# Fitting a nanobody to a YCII-related protein

How does a binder grip a mostly helical surface where greasy side chains lie among many acidic ones? It must cover the nonpolar groups without burying charges that have no partner. Our target, a YCII-related domain-containing protein from Actinomycetes, poses this problem.

Target: MSIYAVTYLYADDTALKDRHRPEHREFLGALHAEGTLLASGPYTDEDGGALLILQGEGTAAEVLSVLDPDPFRREGVVLERSIRPWNVVIGGFGTA

Starting nanobody: EVQLVESGGGLVQAGGSLRLSCVASGITRNSYFMAWYRQPPGNERDWVATIVGSRPFEADSVKGRFTVSRDNAKNTLYLQMNSLEPEDTATYYCWDAKRSIWGQGTLVTVSS

Predicted structure:
């Protein structure tokens, strides 16, 4: 099981985000409850976006596909997604 | 070894219905996170539906027509497909997201 950092780039459309945020959080909450999503949250700078920390098996592309149902992706809140494998050296999610 | 086997595909007329099944073997229970994808002829694989626990998510293109569900006692994932259209013609794949295992696929052909 490997850990990945996913970055969302958001569209500059606060109303669209607000409209879909409840369903987006419900989806991510389900992923967190079952253990695939370890943490997520928006970046607080001016560029707009979010970091999501996932764990999973398979390729990076397959791990990213876990997020395909996200209402933020489907409704155009997310303009781009990127994924990078991430090695936790200090701290961690799960067993340290 | 864990394997996923899809079944229930076939030829159906437009407006018809099919129910696909995906049976997992080699495990005592299904992953919490299971999905259906489809690959139309000559095209890339597209997301169709996902179930996380008992909570379904369906792609906009199939919402209202397709329903994903599961029977945990039988380690089986289902896709009920109603009001089928020729554009639904594809090979349908079951995906265990947590184990990252794909099934072999079942062909659905919708004729006009």
């Amino acid at each position: 099981m490997s850990i990945y950092a996913v970055t969302y780039l958001y569209a500059d459309d606060t109303a669209l985000k607000d409209r879909h945020r409840p369903e987006h959080r419900e989806f991510l909450g389900a992923l967190h409850a079952e253990g695939t999503l370890l943490a997520s949250g928006p970046y607080t700078d001016e560029d707009g976006g979010a970091l999501l920390i996932l764990q999973g098996e398979g390729t990076a592309a397959e791990v990213l596909s876990v997020l395909d149902p996200d209402p933020f992706r489907r409704e155009g809140v997310v303009l781009e997604r990127s994924i990078r494998p991430w090695n936790v050296v200090i701290g961690g999610f799960g067993t340290a | 070894e864990v394997q996923l086997v899809e079944s229930g595909g076939g030829l159906v007329q437009a407006g018809g219905s099919l129910r696909l099944s995906c049976v997992a073997s080699g495990i005592t229970r299904n992953s919490y996170f299971m999905a259906w994808y489809r690959q139309p002829p000559g095209n890339e694989r597209d997301w169709v539906a996902t179930i996380v626990g008992s909570r379904p998510f369906e792609a906009d293109s199939v919402k209202g027509r397709f329903t994903v569900s599961r029977d945990n006692a039988k380690n089986t994932l289902y896709l009920q497909m109603n009001s089928l259209e020729p554009e639904d013609t594809a090979t349908y794949y079951c995906w265990d997201a947590k184990r990252s295992i794909w099934g072999q696929g079942t062909l659905v052909t919708v004729s006009s």

Every structure and outcome here reflects a prediction model's judgment of the interface, not a laboratory measurement. Numbering is sequential along each chain, not by an antibody scheme, and residues are the nanobody's unless marked as the target's. Each mutant is made from and compared with the baseline, the best design so far.

## 1. W95Y

Problem: W95, in CDR3, rests against target E62, S65 and V66. Can a smaller aromatic ring do its job?

Solution: Predicted affinity is far lower, and no reliable pose emerges. Tyrosine probably covers too little of this helix.

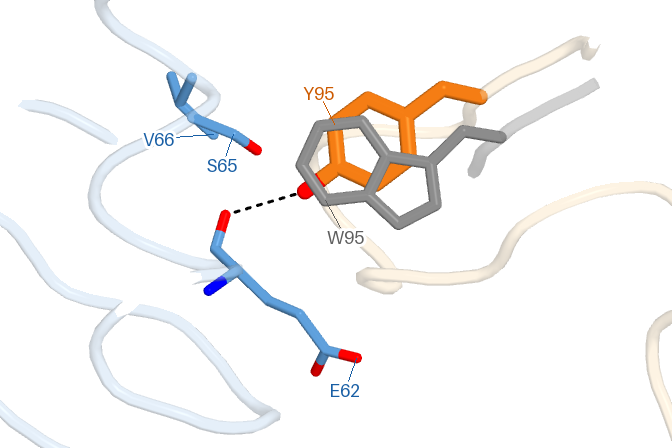
W95Y beside target E62, S65 and V66, with the old side chain gray, the new one orange and target residues blue. In every panel, a dashed line is a polar contact in that particular model; only those that persist from model to model count as bonds in the text.

## 2. R55L and E58Y

Problem: In CDR2, R55 grazes target E26, and E58 grazes target R74. What happens without these two charges?

Solution: The pair is predicted to improve binding and joins the baseline. L55 lies against target E26, Y58 only brushes target R74, and K98 gains a salt bridge to target E34. Closer packing may help, but neither substitution is tested alone.

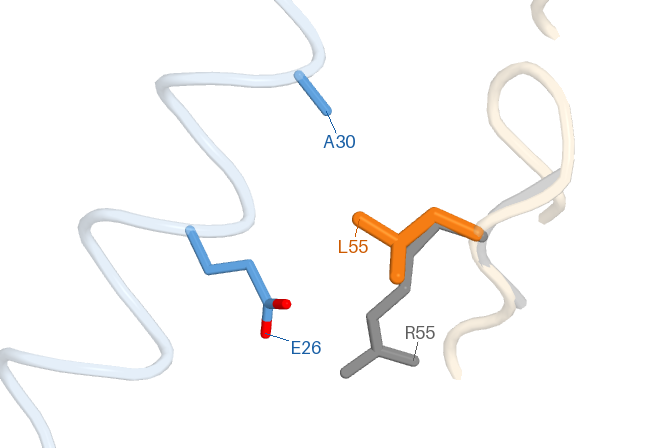
R55L with target E26 and A30.

## 3. L55F and S100F

Problem: L55 touches target E26, while S100, in CDR3, meets target E57 and hydrogen-bonds to target E62. Do two phenylalanines fit?

Solution: This is a far poorer predicted binder, with no dependable placement. Added bulk or the lost hydroxyl could be responsible.

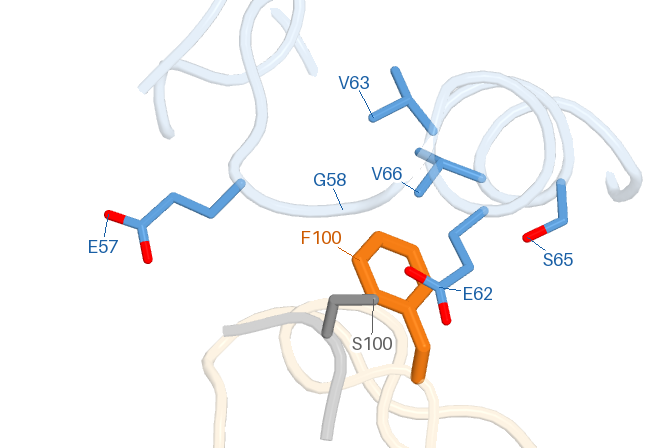
S100F with target E57, G58 and E62.

## 4. L55N and R99N

Problem: L55 leans on target E26, and R99, in CDR3, skims target E57. How do neutral amides fare?

Solution: They are predicted to impair binding severely, leaving the pose uncertain. Losing leucine's packing, or a positive charge near an acidic surface, may explain it.

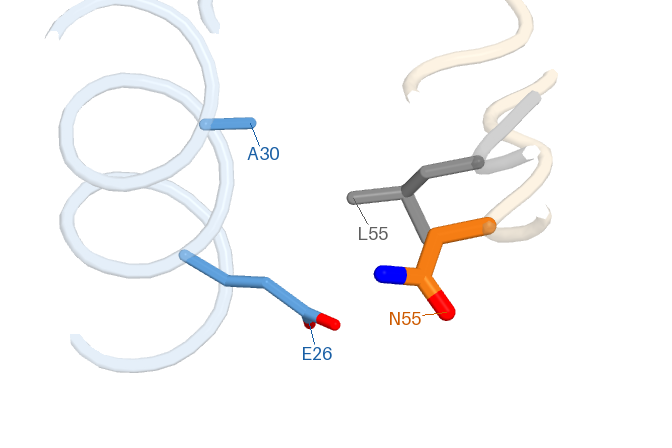
L55N with target E26 and A30.

## 5. F33K

Problem: F33, in CDR1, sits against target L31 and V66. Does an acidic target welcome lysine here?

Solution: Predicted affinity is much lower, and the nanobody cannot be placed reliably. This patch is nonpolar, so burying a charge is probably costly.

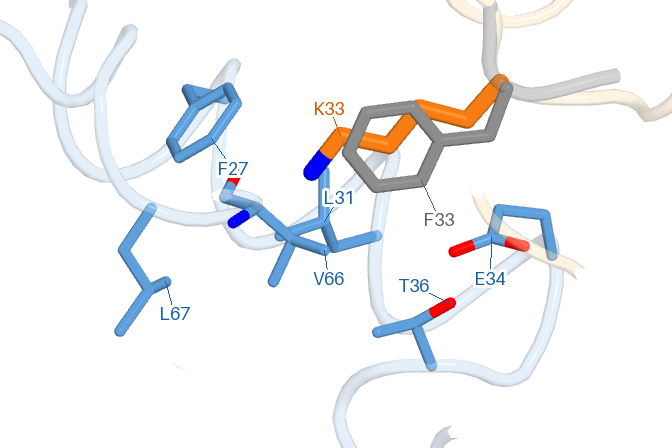
F33K laid onto the baseline's pose, with target L31, E34 and V66.

## 6. W95Q

Problem: W95 spans target E62, S65 and V66. Could flexible, polar glutamine serve?

Solution: The mutant is a much poorer predicted binder. Q95 makes no lasting contact and, despite new packing elsewhere, framework Y37 loses its hydrogen bonds to target S65 and D68. The broad indole seems to steady neighbouring contacts too.

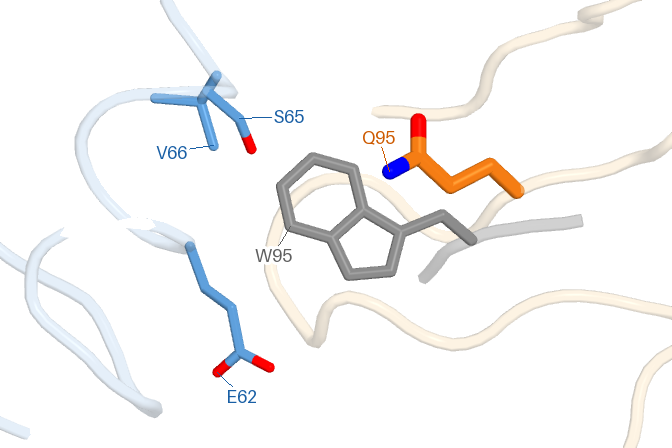
W95Q with target E62, S65 and V66.

## 7. F33A and S100F

Problem: F33 covers target L31 and V66; S100 engages target E57 and E62. What if we remove one ring and add another?

Solution: The exchange is predicted to impair binding greatly, and no trustworthy pose results. Alanine may leave a gap while phenylalanine crowds its neighbours; we cannot separate the effects.

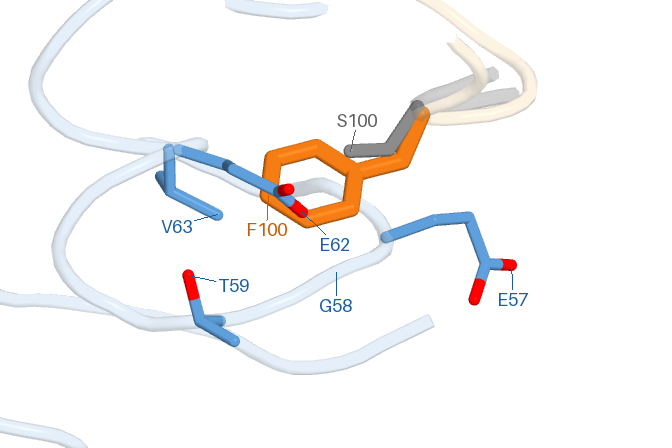
S100F laid onto the baseline's pose, with target E57, G58 and E62.

## 8. S100G

Problem: S100 touches target E57 and hydrogen-bonds to target E62. What does deleting its side chain do?

Solution: Predicted affinity is lower. Glycine scarcely reaches either glutamate, and K98 loses its salt bridge to target E34. Serine's hydroxyl likely contributes, and glycine may also loosen the loop.

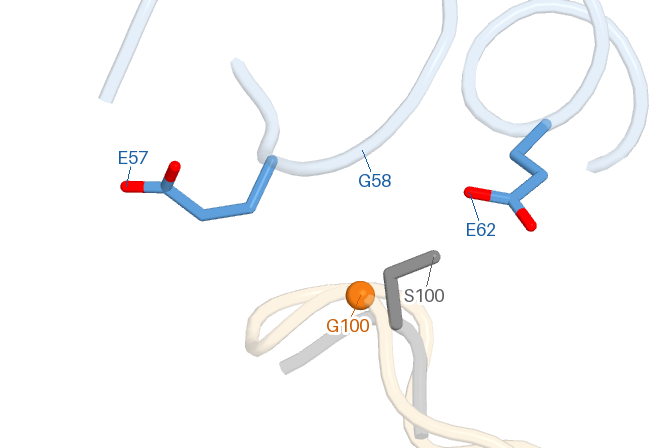
S100G with target E57, G58 and E62.

## 9. V52E and L55R

Problem: In CDR2, V52 contacts target A30, and L55 contacts target E26. Can both positions carry charges?

Solution: We get a far poorer predicted binder with no settled pose. The starting design accommodates R55, so suspicion falls on glutamate beside nonpolar target A30, though it is not tested alone.

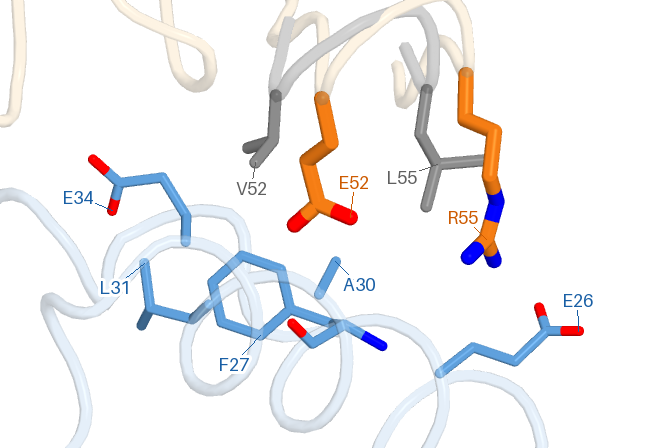
V52E and L55R with target E26, A30 and E34.

## 10. S100N

Problem: S100 sits by target E57 and offers its hydroxyl to target E62. Will another hydrogen bond donor do?

Solution: Predicted affinity is far lower. N100 hydrogen-bonds to target E62 and the backbone of target E57, but framework W102 loses its bond to target E62, and K98 its salt bridge. The larger group may gain contacts at its neighbours' expense.

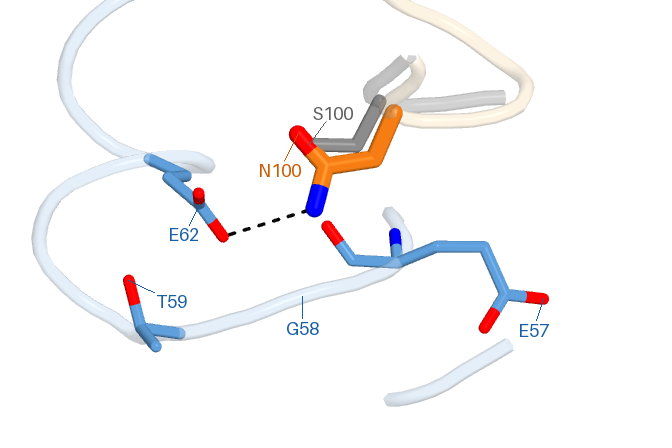
S100N with target E57, G58 and E62.

## 11. S100Y

Problem: Tyrosine also has a hydroxyl. Can it replace S100 beside target E57 and E62?

Solution: It is predicted to impair binding sharply. Y100 meets target G58, E62 and V63 without serine's hydrogen bond. Other contacts form, but Y37, W47 and F57 each lose one, suggesting that the ring shifts the interface.

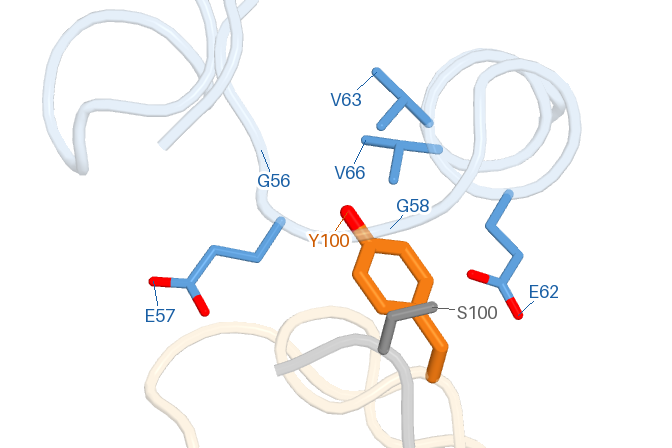
S100Y with target G58, E62 and V63.

## 12. T50L and S100V

Problem: T50, in CDR2, rests on target P69, and S100 contacts target E57 and E62. What if both become nonpolar?

Solution: Predicted affinity is much lower, with no convincing pose. Both positions grow and lose a hydroxyl, and either could be to blame.

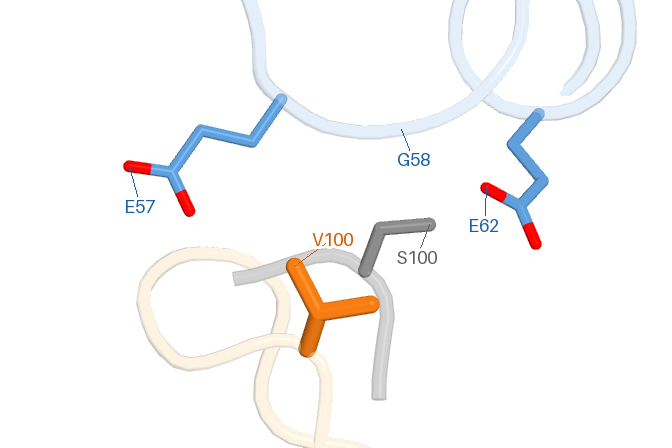
S100V with target E57, G58 and E62.

## 13. T50M and S100L

Problem: Again T50 meets target P69, and S100 target E57 and E62. Do flexible methionine and longer leucine suit them?

Solution: This is a far poorer predicted binder, and its placement is unclear. Flexibility apparently cannot offset the added size or lost polarity.

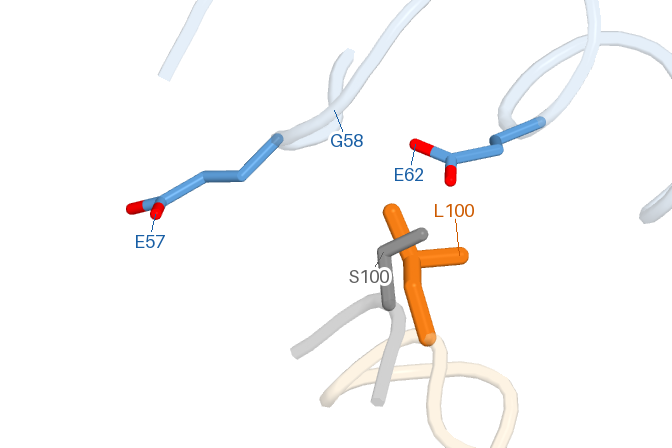
S100L with target E57, G58 and E62.

## 14. T50H

Problem: Rings often stack on proline. Can histidine take over from T50 at target P69?

Solution: Histidine is predicted to impair binding greatly, and the pose is unresolved. W47 and F57 already contact that proline, so space is probably short.

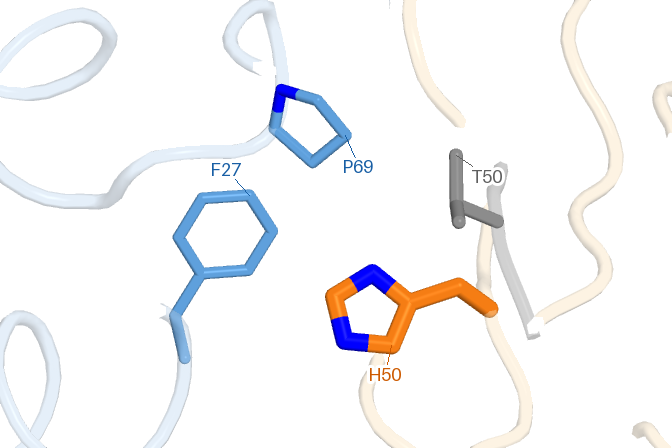
T50H with target F27 and P69.

## 15. G53L

Problem: G53, in CDR2, has no consistent contact with the target. What does leucine do here?

Solution: Predicted affinity is higher, and this mutant becomes the baseline. L53 reaches target A33 and E34, while V52 gains target L31 and E34. Leucine likely fills unused space along the helix.

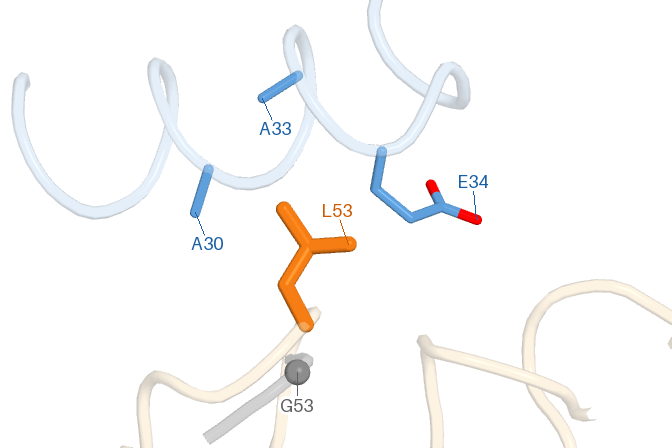
G53L with target A30, A33 and E34.

## 16. F33Y and F57Y

Problem: F33 now touches target L31, E34, T36 and V66; F57, in CDR2, touches target F27 and P69. What does a hydroxyl on each ring change?

Solution: The result is a better predicted binder and our new baseline. Y33 keeps target L31 and V66 and hydrogen-bonds to the latter's backbone, while Y57 keeps both partners. Nearby packing rearranges, and K98 loses its salt bridge. The new hydrogen bond may explain the gain, but neither substitution is isolated.

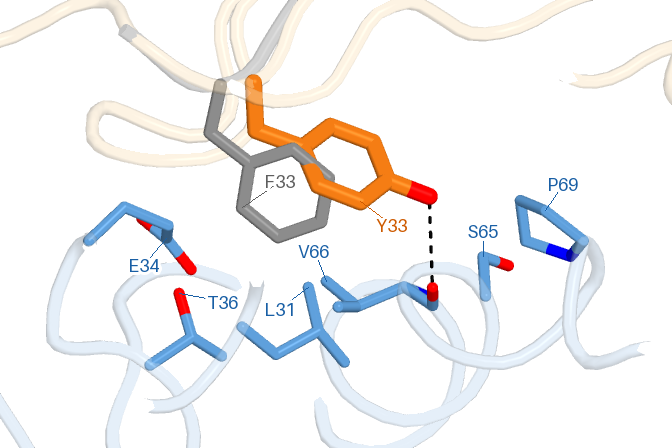
F33Y with target L31, E34 and V66.

## 17. L55F and S100Q

Problem: L55 contacts target E26, and S100 target E57 and E62. How does longer reach at both positions play out?

Solution: Predicted affinity is far lower. F55 adds target A30, Q100 hydrogen-bonds to the backbone of target E57, and Y57 bonds to target E26. However, target E62 loses its hydrogen bonds from positions 100 and 102, which may outweigh those gains.

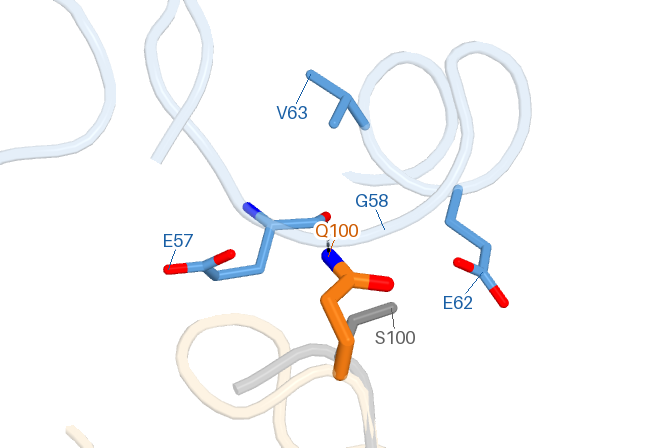
S100Q with target E57, G58 and E62.

## What this target wants

The best design carries F33Y, G53L, R55L, F57Y and E58Y. It is a far better predicted binder than the start, with a confidently modelled interface.

Final nanobody: EVQLVESGGGLVQAGGSLRLSCVASGITRNSYYMAWYRQPPGNERDWVATIVLSLPYYADSVKGRFTVSRDNAKNTLYLQMNSLEPEDTATYYCWDAKRSIWGQGTLVTVSS

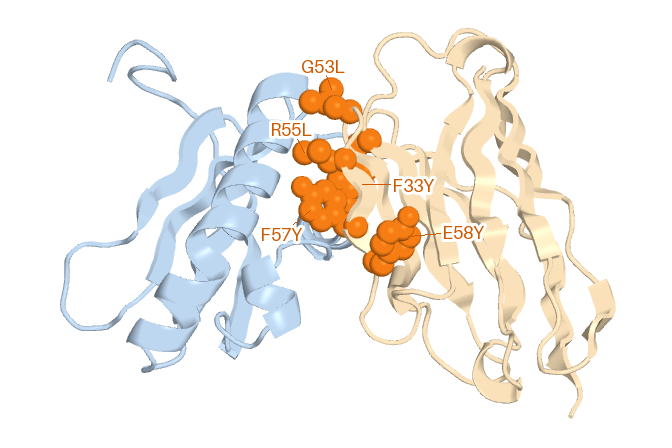
The final complex, with the target pale blue, the nanobody pale orange and side chains that differ from the start as orange spheres.

The predictions favor an aromatic core: tryptophan at 95 against target E62, S65 and V66, a ring at 33 over target L31 and V66, and W47 and Y57 joining compact T50 around target P69. Tyrosines at 33 and 57 are favored as a pair. Aliphatic residues at 52, 53 and 55 suit the target helix from E26 to E34.

They also favor keeping the hydrogen bonds from Y37 to target S65 and D68, and from S100 and W102 to target E62. Position 100 appears to need a small polar side chain, since every replacement for serine, alone or paired, comes with lower predicted affinity. The predictions argue against shrinking W95, enlarging positions 50 or 100, and putting charge on the nonpolar patch.